# Side-chain changes in a nanobody against a RusA-like endonuclease

The target is a Holliday junction resolvase RusA-like endonuclease from Actinomycetes, possibly a single domain of it.

Target sequence: MTLLGVFPGPRAWTVQLPSGMELLNANQRLHWRVRSARTKLVRGEAASLARQQKIPTLGRAHIVGEYRPPDRRRRDVANLYPSFKAAIDGLVDAAVLEDDDDTHLVGPDMRLGQVAAGGQLVLHITELPKEGT

Starting nanobody, numbered sequentially: QVQLVESGGGMVQPGGSLRLSCAASGFTSEPPLSSWVRRAPGKGPEWVSYIIDSSGTTIYADSVKGRFTISRDNAKNTLYLQMNSLKPEDTALYYCARLAFVDGRPRYYWGQGTQVTVSS

Co-folded model of the target and the binder:
């Protein structure tokens, strides 16, 4: 049996970046200007979505990074780390985290998700108790 | 179909020990967060401990720190809570709980609980 809504669990949020965004992949060789532009876009979008959801400042958080690929080809999700890093920097910009060091952030734990047209980056954020600092 | 089943509760004298188990089934992906929550008589739910599967990070409420240990056996898909130096105020219904993300939404799953009673 599953009980929801009566459990005093940590607060949690999902930040779903738009599908079809141009993302960063560690196995791509991009000109630095292109990489910089994509970094800014991912970072800015994550910050904007976090502000729109009014996610509060968290003393510490666990983040699961889900990549929803555009097709079923086999992938190493670790290659999306630059995209997840940019999105997490956006959470710092939006004051969801004070910093992304290991005293404030556990993760990102990166996983592949269901297929989404154009590909999609998703952050799942769980508030952690401050005690573990 | 997701299911969490707690066991190992019972009556124990102050200073005693118990080990709770939580067997999980029906999860199609690993949960990012596993935890124990308790509800004492006349009180609301209290978060006791949790473990992050990927890092092994454990966190405890101040009231149980040093006395309780959370652990997980991934091969058996089982969560444990070792409770030592039990006190009457630890009397409660103990639930295991797991956070999973379903369709991009956070959802907590928890069982029916196992009773722990600490009294003389």
């Amino acid at each position: 049996m599953t009980l929801l809504g009566v459990f005093p669990g940590p607060r949690a949020w999902t930040v779903q970046l738009p599908s079809g965004m141009e993302l960063l992949n560690a196995n791509q060789r991009l000109h630095w200007r292109v990489r910089s532009a994509r970094t800014k876009l991912v970072r800015g979008e994550a910050a904007s979505l976090a502000r729109q959801q009014k996610i509060p400042t968290l003393g510490r958080a666990h983040i699961v990074g889900e990549y929803r690929p555009p097709d079923r080809r086999r992938r190493d999700v670790a290659n999306l780390y630059p995209s997840f890093k940019a999105a997490i920097d956006g959470l710092v910009d939006a004051a969801v985290l004070e910093d992304d060091d290991d005293t404030h952030l556990v993760g990102p734990d990166m996983r592949l998700g269901q297929v989404a047209a154009g590909g999609q980056l998703v952050l799942h954020i769980t508030e952690l108790p401050k005690e573990g600092t | 179909q997701v299911q969490l089943v707690e066991s190992g509760g019972g009556m124990v004298q102050p200073g005693g020990s118990l080990r709770l188990s939580c067997a999980a089934s029906g999860f199609t992906s690993e949960p990012p967060l596993s935890s124990w929550v308790r509800r004492a008589p006349g009180k609301g739910p209290e978060w006791v401990s949790y473990i992050i599967d990927s890092s092994g990070t454990t966190i405890y409420a101040d009231s149980v720190k040093g006395r309780f240990t959370i652990s997980r056996d991934n091969a058996k898909n089982t969560l444990y809570l070792q409770m030592n130096s039990l006190k009457p105020e630890d009397t409660a219904l103990y639930y295991c709980a797991r956070l999973a993300f379903v369709d991009g939404r956070p959802r907590y799953y928890w069982g029916q609980g196992t009773q722990v009673t600490v009294s003389s």

All structures and binding effects described here are computed predictions, and none has been measured.

1. The first candidate is Y50S/S55R/G104D. In the binder's CDR2, Y50 rests on target P129 and S55 grazes target V106, while G104 in CDR3 makes a backbone hydrogen bond to target T14. The predicted effect on binding is favorable, and the changes are kept. R55 now forms a salt bridge with target D109, and D104 pairs with target R68 and hydrogen-bonds to Q16. These complementary charges may outweigh the lost tyrosine contact, although no change is tested alone.

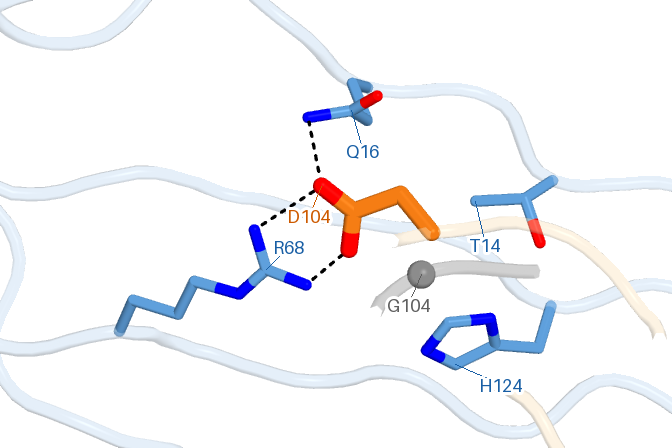
G104D near target T14, Q16, R68 and H124, with the old residue gray, the new one orange and the target's residues blue. Throughout, dashed lines are the polar contacts of just the one model drawn; the text follows the consensus of the predictions, so the two can differ.

2. E30D/I52L shortens a CDR1 glutamate that brushes target R111 and alters a CDR2 isoleucine lying against target H62 and L128. This variant is predicted to engage the target about as strongly as the best design so far, and is not adopted. D30 has no steady contact, and L52 keeps the same partners, as seems reasonable for a hydrophobic residue of equal size.

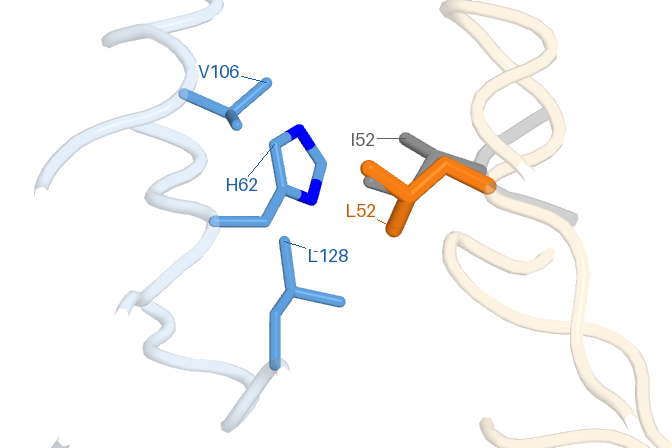
I52L beside target H62, V106 and L128.

3. S29R/I59V replaces a CDR1 serine at the edge of target R111 and a CDR2 isoleucine resting on target P129. With these changes the binder is expected to bind more strongly, and both are carried forward. V59 retains P129, and binder I52 regains a contact with target V106. R29 lies against target R111 despite their like charges, so the contacts do not readily explain the gain.

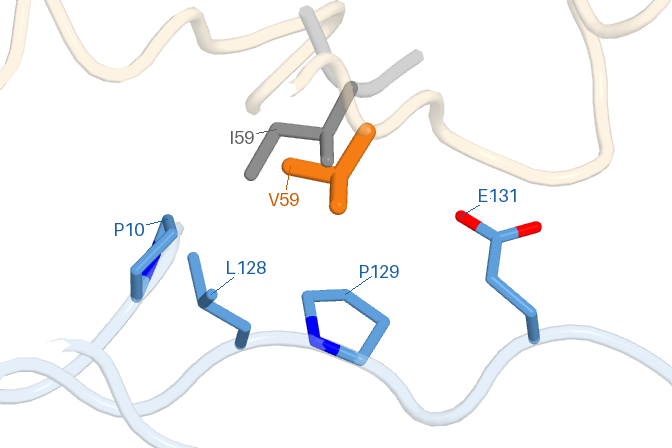
I59V among target P10, L128, P129 and E131.

4. R29I/S54K removes the arginine beside target R111 and a CDR2 serine that hydrogen-bonds to target D109. The variant is predicted to bind far worse than the best design so far and is dropped. It cannot be placed reliably on the target. Lysine complements D109 in charge but may be too long for the serine's place, and losing R29 could also contribute.

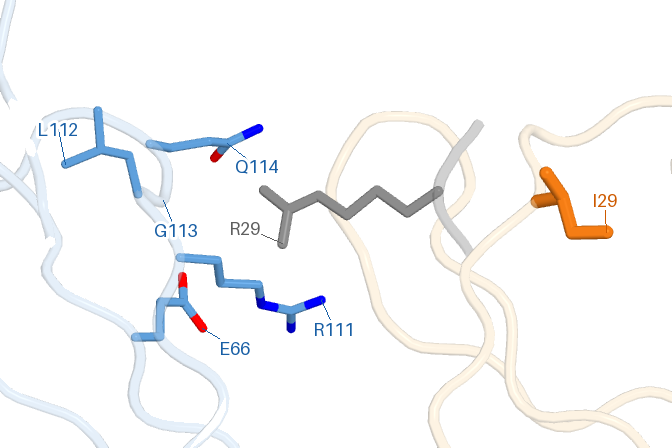
R29I, laid onto the earlier design's pose, near target E66, R111 and L112.

5. L33R/R55A changes a CDR1 leucine touching target P10 and T126, and the arginine that meets target V106 and pairs with D109. The variant is expected to lose much of its affinity and is discarded. No dependable binding arrangement emerges. Alanine cannot form the salt bridge, and R33 probably brings a charge into a largely nonpolar contact.

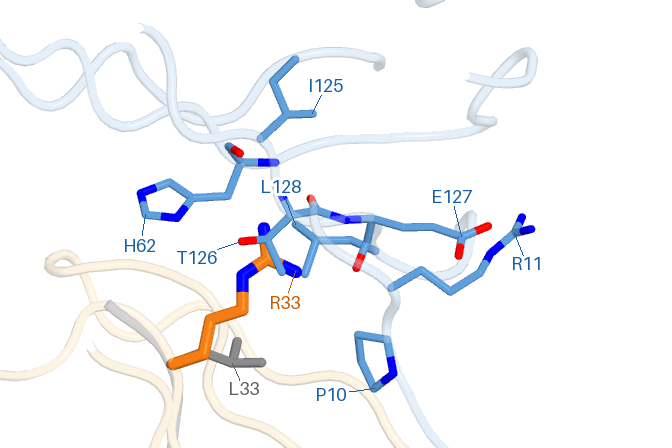
L33R, superposed on the earlier design's pose, near target P10, H62, T126 and L128.

6. R55T/V59I again replaces the partner of target D109, and restores isoleucine against target P129. The predicted effect on binding is strongly unfavorable, so neither change is kept. I59 contacts target L128 and P129, but T55 only skims V106 and D109. The missing salt bridge is a likely cause, since threonine is short and uncharged, though I59 may share the cost.

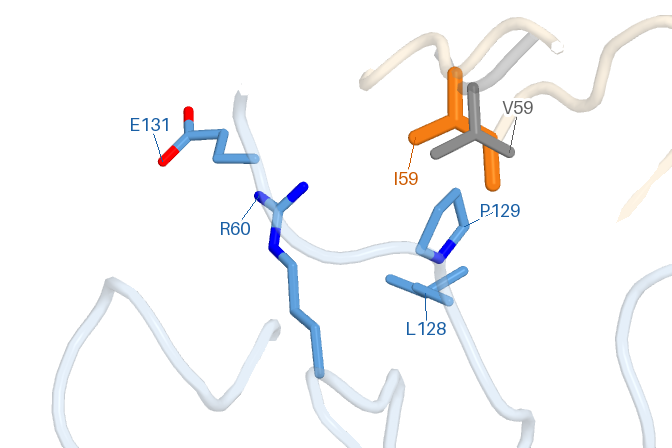
V59I beside target R60, L128, P129 and E131.

7. V102P/R107Y alters CDR3 residues that have no lasting contact with the target. The variant is predicted to engage the target more strongly than the best design so far, and takes its place. Neither new residue makes a steady contact, but binder D104 gains packing against target T14 and a hydrogen bond to H124. The benefit may be indirect, perhaps because proline restricts the loop to a suitable shape.

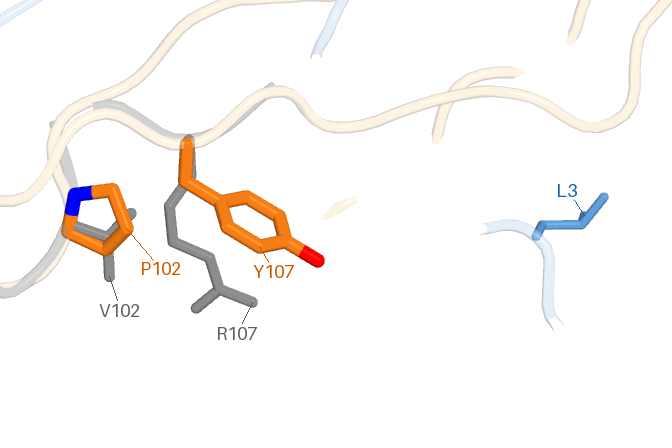
V102P and R107Y, shown with target L3.

8. L99Q/D104Y changes a CDR3 leucine lying against target A12 and T126, and the aspartate bonded to target T14, Q16, R68 and H124. So changed, the binder is expected to bind much less strongly, and the candidate is set aside. Its position on the target is uncertain. Tyrosine cannot reproduce the charge pairing with R68, and polar glutamine is probably a poor substitute in the leucine's hydrophobic contact.

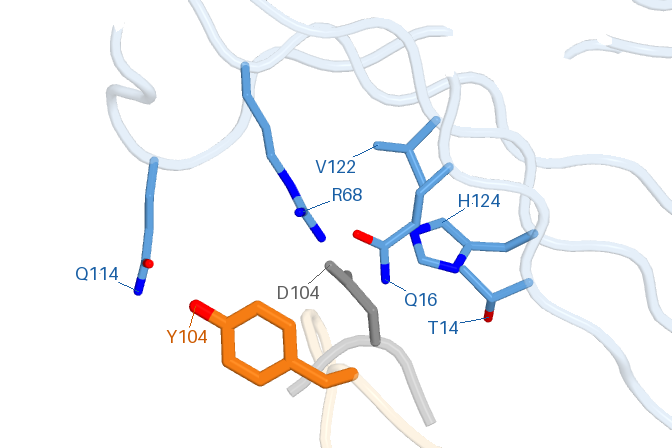
D104Y among target T14, Q16, R68 and H124.

9. D53N/R105T neutralizes a CDR2 aspartate with no steady target contact and a CDR3 arginine that just reaches target T14. The variant is predicted to bind better and becomes the best design so far. The new residues are as peripheral as the old, while binder P106 gains target W13 and binder I52 loses target V106. These small shifts leave the improvement largely unexplained.

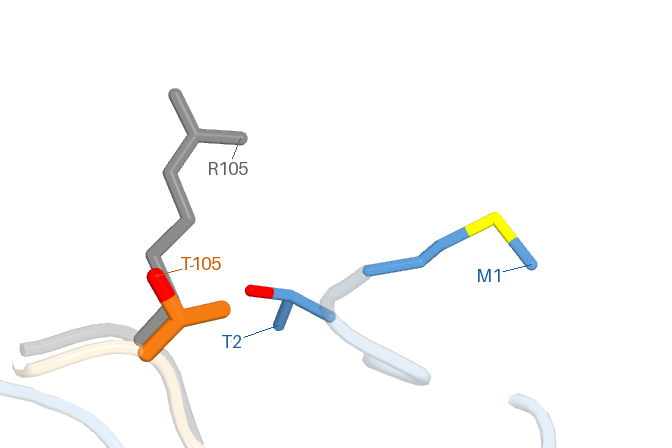
R105T, shown with target M1 and T2.

10. S54Y/F101K/Y108I spans CDR2 and CDR3. Binder S54 hydrogen-bonds to target D109, F101 sits against target A12 and H124, and Y108 touches target F7 while bonding to the P10 backbone. A large loss of affinity is predicted, and the changes are rejected. With no trustworthy model of the complex, crowding at 54, a charge replacing the ring at 101 and the missing hydroxyl at 108 are all plausible causes.

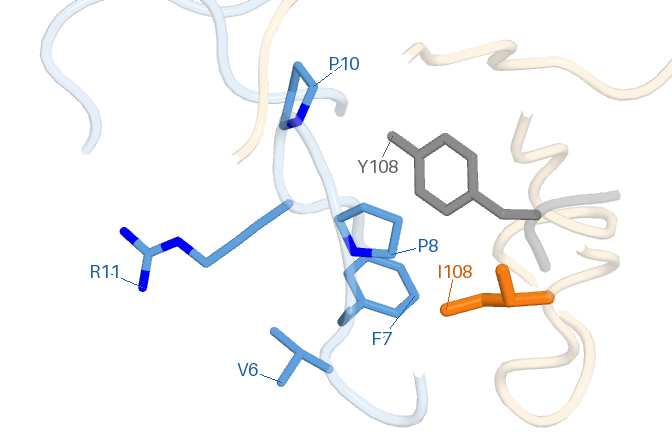
Y108I beside target F7, P8, P10 and R11.

11. I52Y/R55A/V59L alters CDR2, where I52 meets target H62 and L128, R55 pairs with target D109, and V59 touches target P129. The computed effect on binding is strongly unfavorable, and the candidate is dropped. Y52 adds target T126 and a hydrogen bond to the E127 backbone, and L59 adds target L128. These additions apparently cannot offset the salt bridge lost with A55, and binder D104 also loses its bond to target H124.

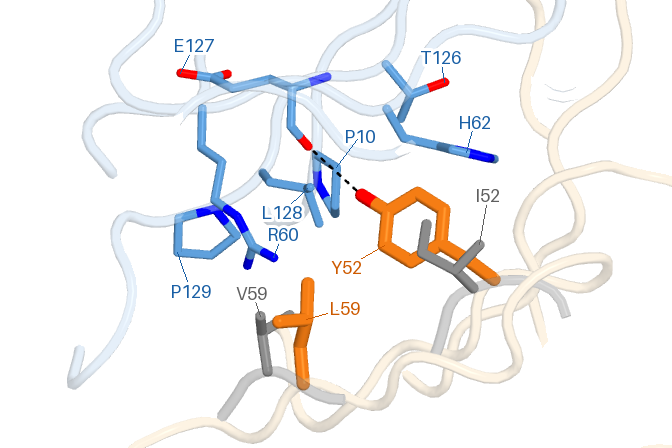
I52Y and V59L near target H62, T126, E127, L128 and P129.

12. I52F/P106D enlarges the residue against target H62 and L128 and replaces the CDR3 proline resting on target A12 and W13. The variant is predicted to engage the target far less strongly than the best design so far, and is not kept. No reliable pose is found. Phenylalanine may be too bulky, while aspartate may both loosen the loop and spoil a nonpolar contact.

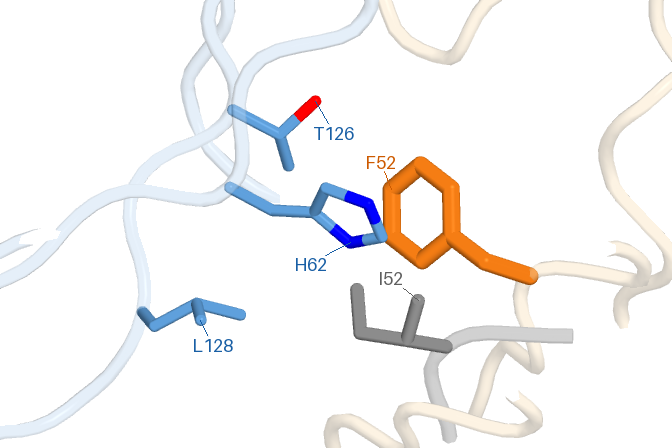
I52F beside target H62, T126 and L128.

13. S54N/F101L changes the serine bonded to target D109 and the ring lying against target A12 and H124. With this pair the binder is expected to bind much less strongly, and both are discarded. N54 loses the hydrogen bond, L101 keeps only H124, and binder D104 loses its backbone bond to target T14. Each change preserves polar or nonpolar character, suggesting that exact shape matters at one or both sites.

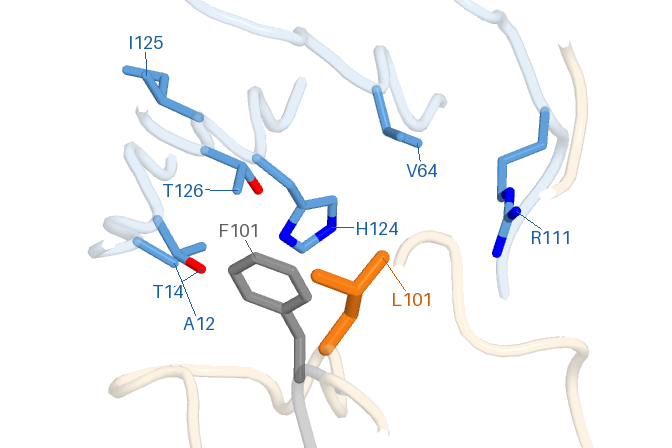
F101L among target A12, T14, V64 and H124.

14. S50D/I52F replaces a CDR2 serine in slight contact with target P10 and the isoleucine against target H62 and L128. The variant is predicted to bind far worse and is set aside. Its binding geometry is unresolved. A carboxylate may be poorly accommodated beside nonpolar P10, and the resemblance to candidate 12 casts suspicion on F52 without isolating it.

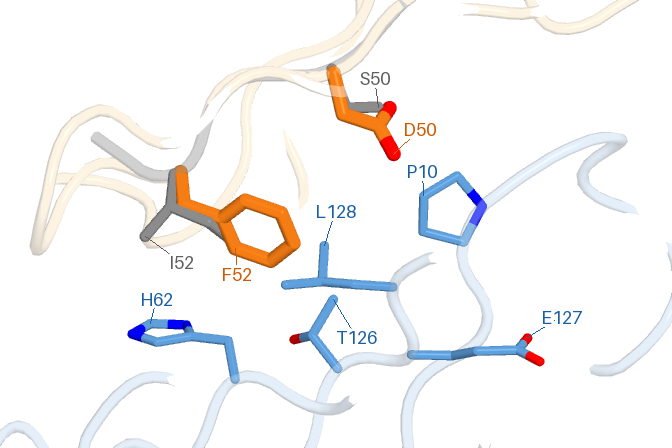
S50D and I52F, laid onto the earlier design's pose, near target P10, H62 and L128.

15. R29W/V59I replaces the arginine that lies against target R111, and by now pairs with target E66, along with the valine on target P129. The variant is expected to lose affinity and is not adopted. W29 contacts target V64 and R111 but cannot form the salt bridge, and I59 keeps P129. Binder D104 now sits near the like-charged E66 and loses its bond to target H124, so R29 may help balance charge here.

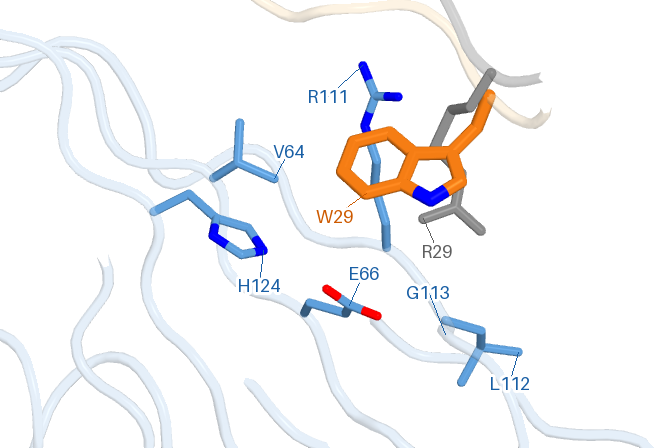
R29W among target V64, E66, R111 and H124.

16. L99W/Y108D changes the leucine against target A12 and T126 and the tyrosine that engages target F7 and the P10 backbone. The predicted effect on binding is strongly unfavorable, and the pair is rejected. The binder shifts, with W99 meeting target H124, D108 making no stable contact, and binder L33 leaving target P10 and T126. Tryptophan's bulk may displace the binder just as the tyrosine's hold is removed.

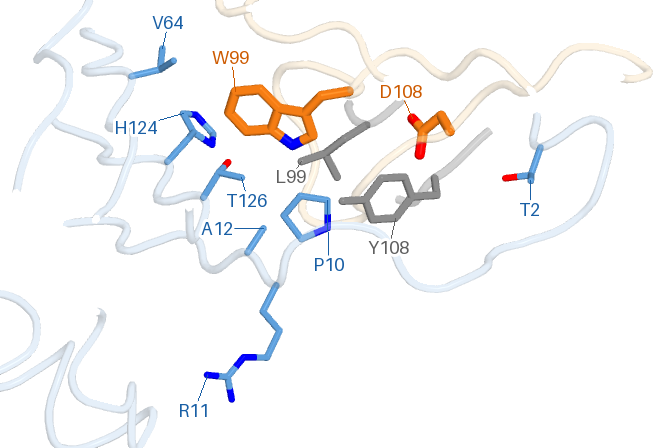
L99W and Y108D near target P10, A12, H124 and T126.

17. D104S/T105Q replaces the aspartate paired with target R68 and a threonine that brushes target T14. The variant is predicted to engage the target less strongly than the best design so far, and is dropped. S104 keeps the bonds to target T14 and Q16 and hydrogen-bonds to R68, while Q105 stays marginal. The loss probably reflects the missing salt bridge and bond to target H124, softened by the polar contacts that survive.

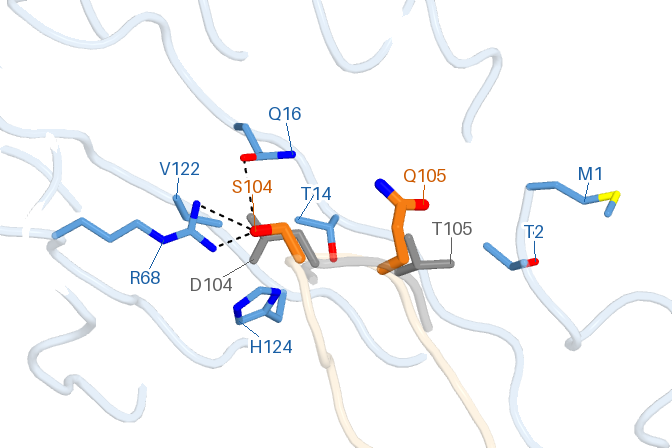
D104S and T105Q near target T14, Q16, R68 and H124.

18. F101L/P106L puts leucine in place of the phenylalanine on target A12 and H124 and the proline on target A12 and W13. So changed, the binder is expected to bind much less strongly, and neither change is kept. It settles in a different position, with L101 against target R111 and L106 against target H124. The original rings may be needed to hold CDR3 over A12.

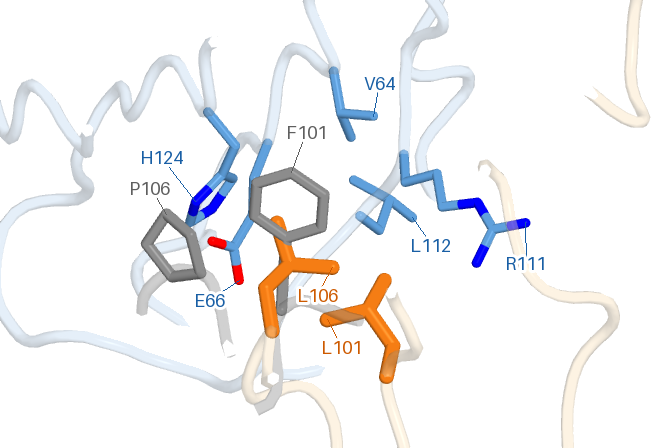
F101L and P106L near target V64, R111 and H124, with the old binder laid onto the new pose.

The best design overall is candidate 9, which carries S29R/Y50S/D53N/S55R/I59V/V102P/G104D/R105T/R107Y. It is predicted to bind far better than the starting nanobody, and its interface is modelled with confidence.

Final sequence: QVQLVESGGGMVQPGGSLRLSCAASGFTREPPLSSWVRRAPGKGPEWVSSIINSRGTTVYADSVKGRFTISRDNAKNTLYLQMNSLKPEDTALYYCARLAFPDDTPYYYWGQGTQVTVSS

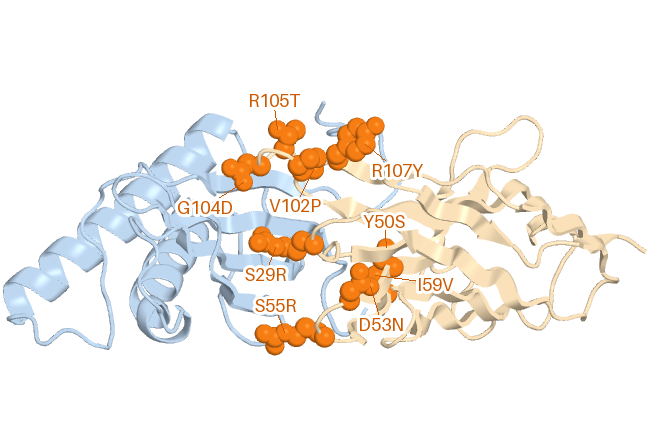
The final complex, with the target pale blue, the binder pale orange and side chains that differ from the start as orange spheres.

The predictions favor a binder that combines closely fitted hydrophobic contacts with complementary charges, although each position's role is inferred from changes made in groups. The preferred charges are arginine at binder position 55 for target D109, aspartate at 104 for target R68 and nearby hydrogen-bond partners, and arginine at 29 for target E66. A small serine at 54 also bonds to D109.

For packing, the models favor binder L33 and L99 around target T126, F101 and P106 around target A12, and Y108 at target F7 and P10. Isoleucine or leucine suits binder position 52, and valine suits 59. Framework residues V37, P45, W47 and W110, never varied, cover target F7 to P10. The changes to avoid are those that remove the salt bridges, add bulk at binder positions 52, 54 or 99, replace the rings at 101, 106 or 108, or bring charge into the hydrophobic contacts.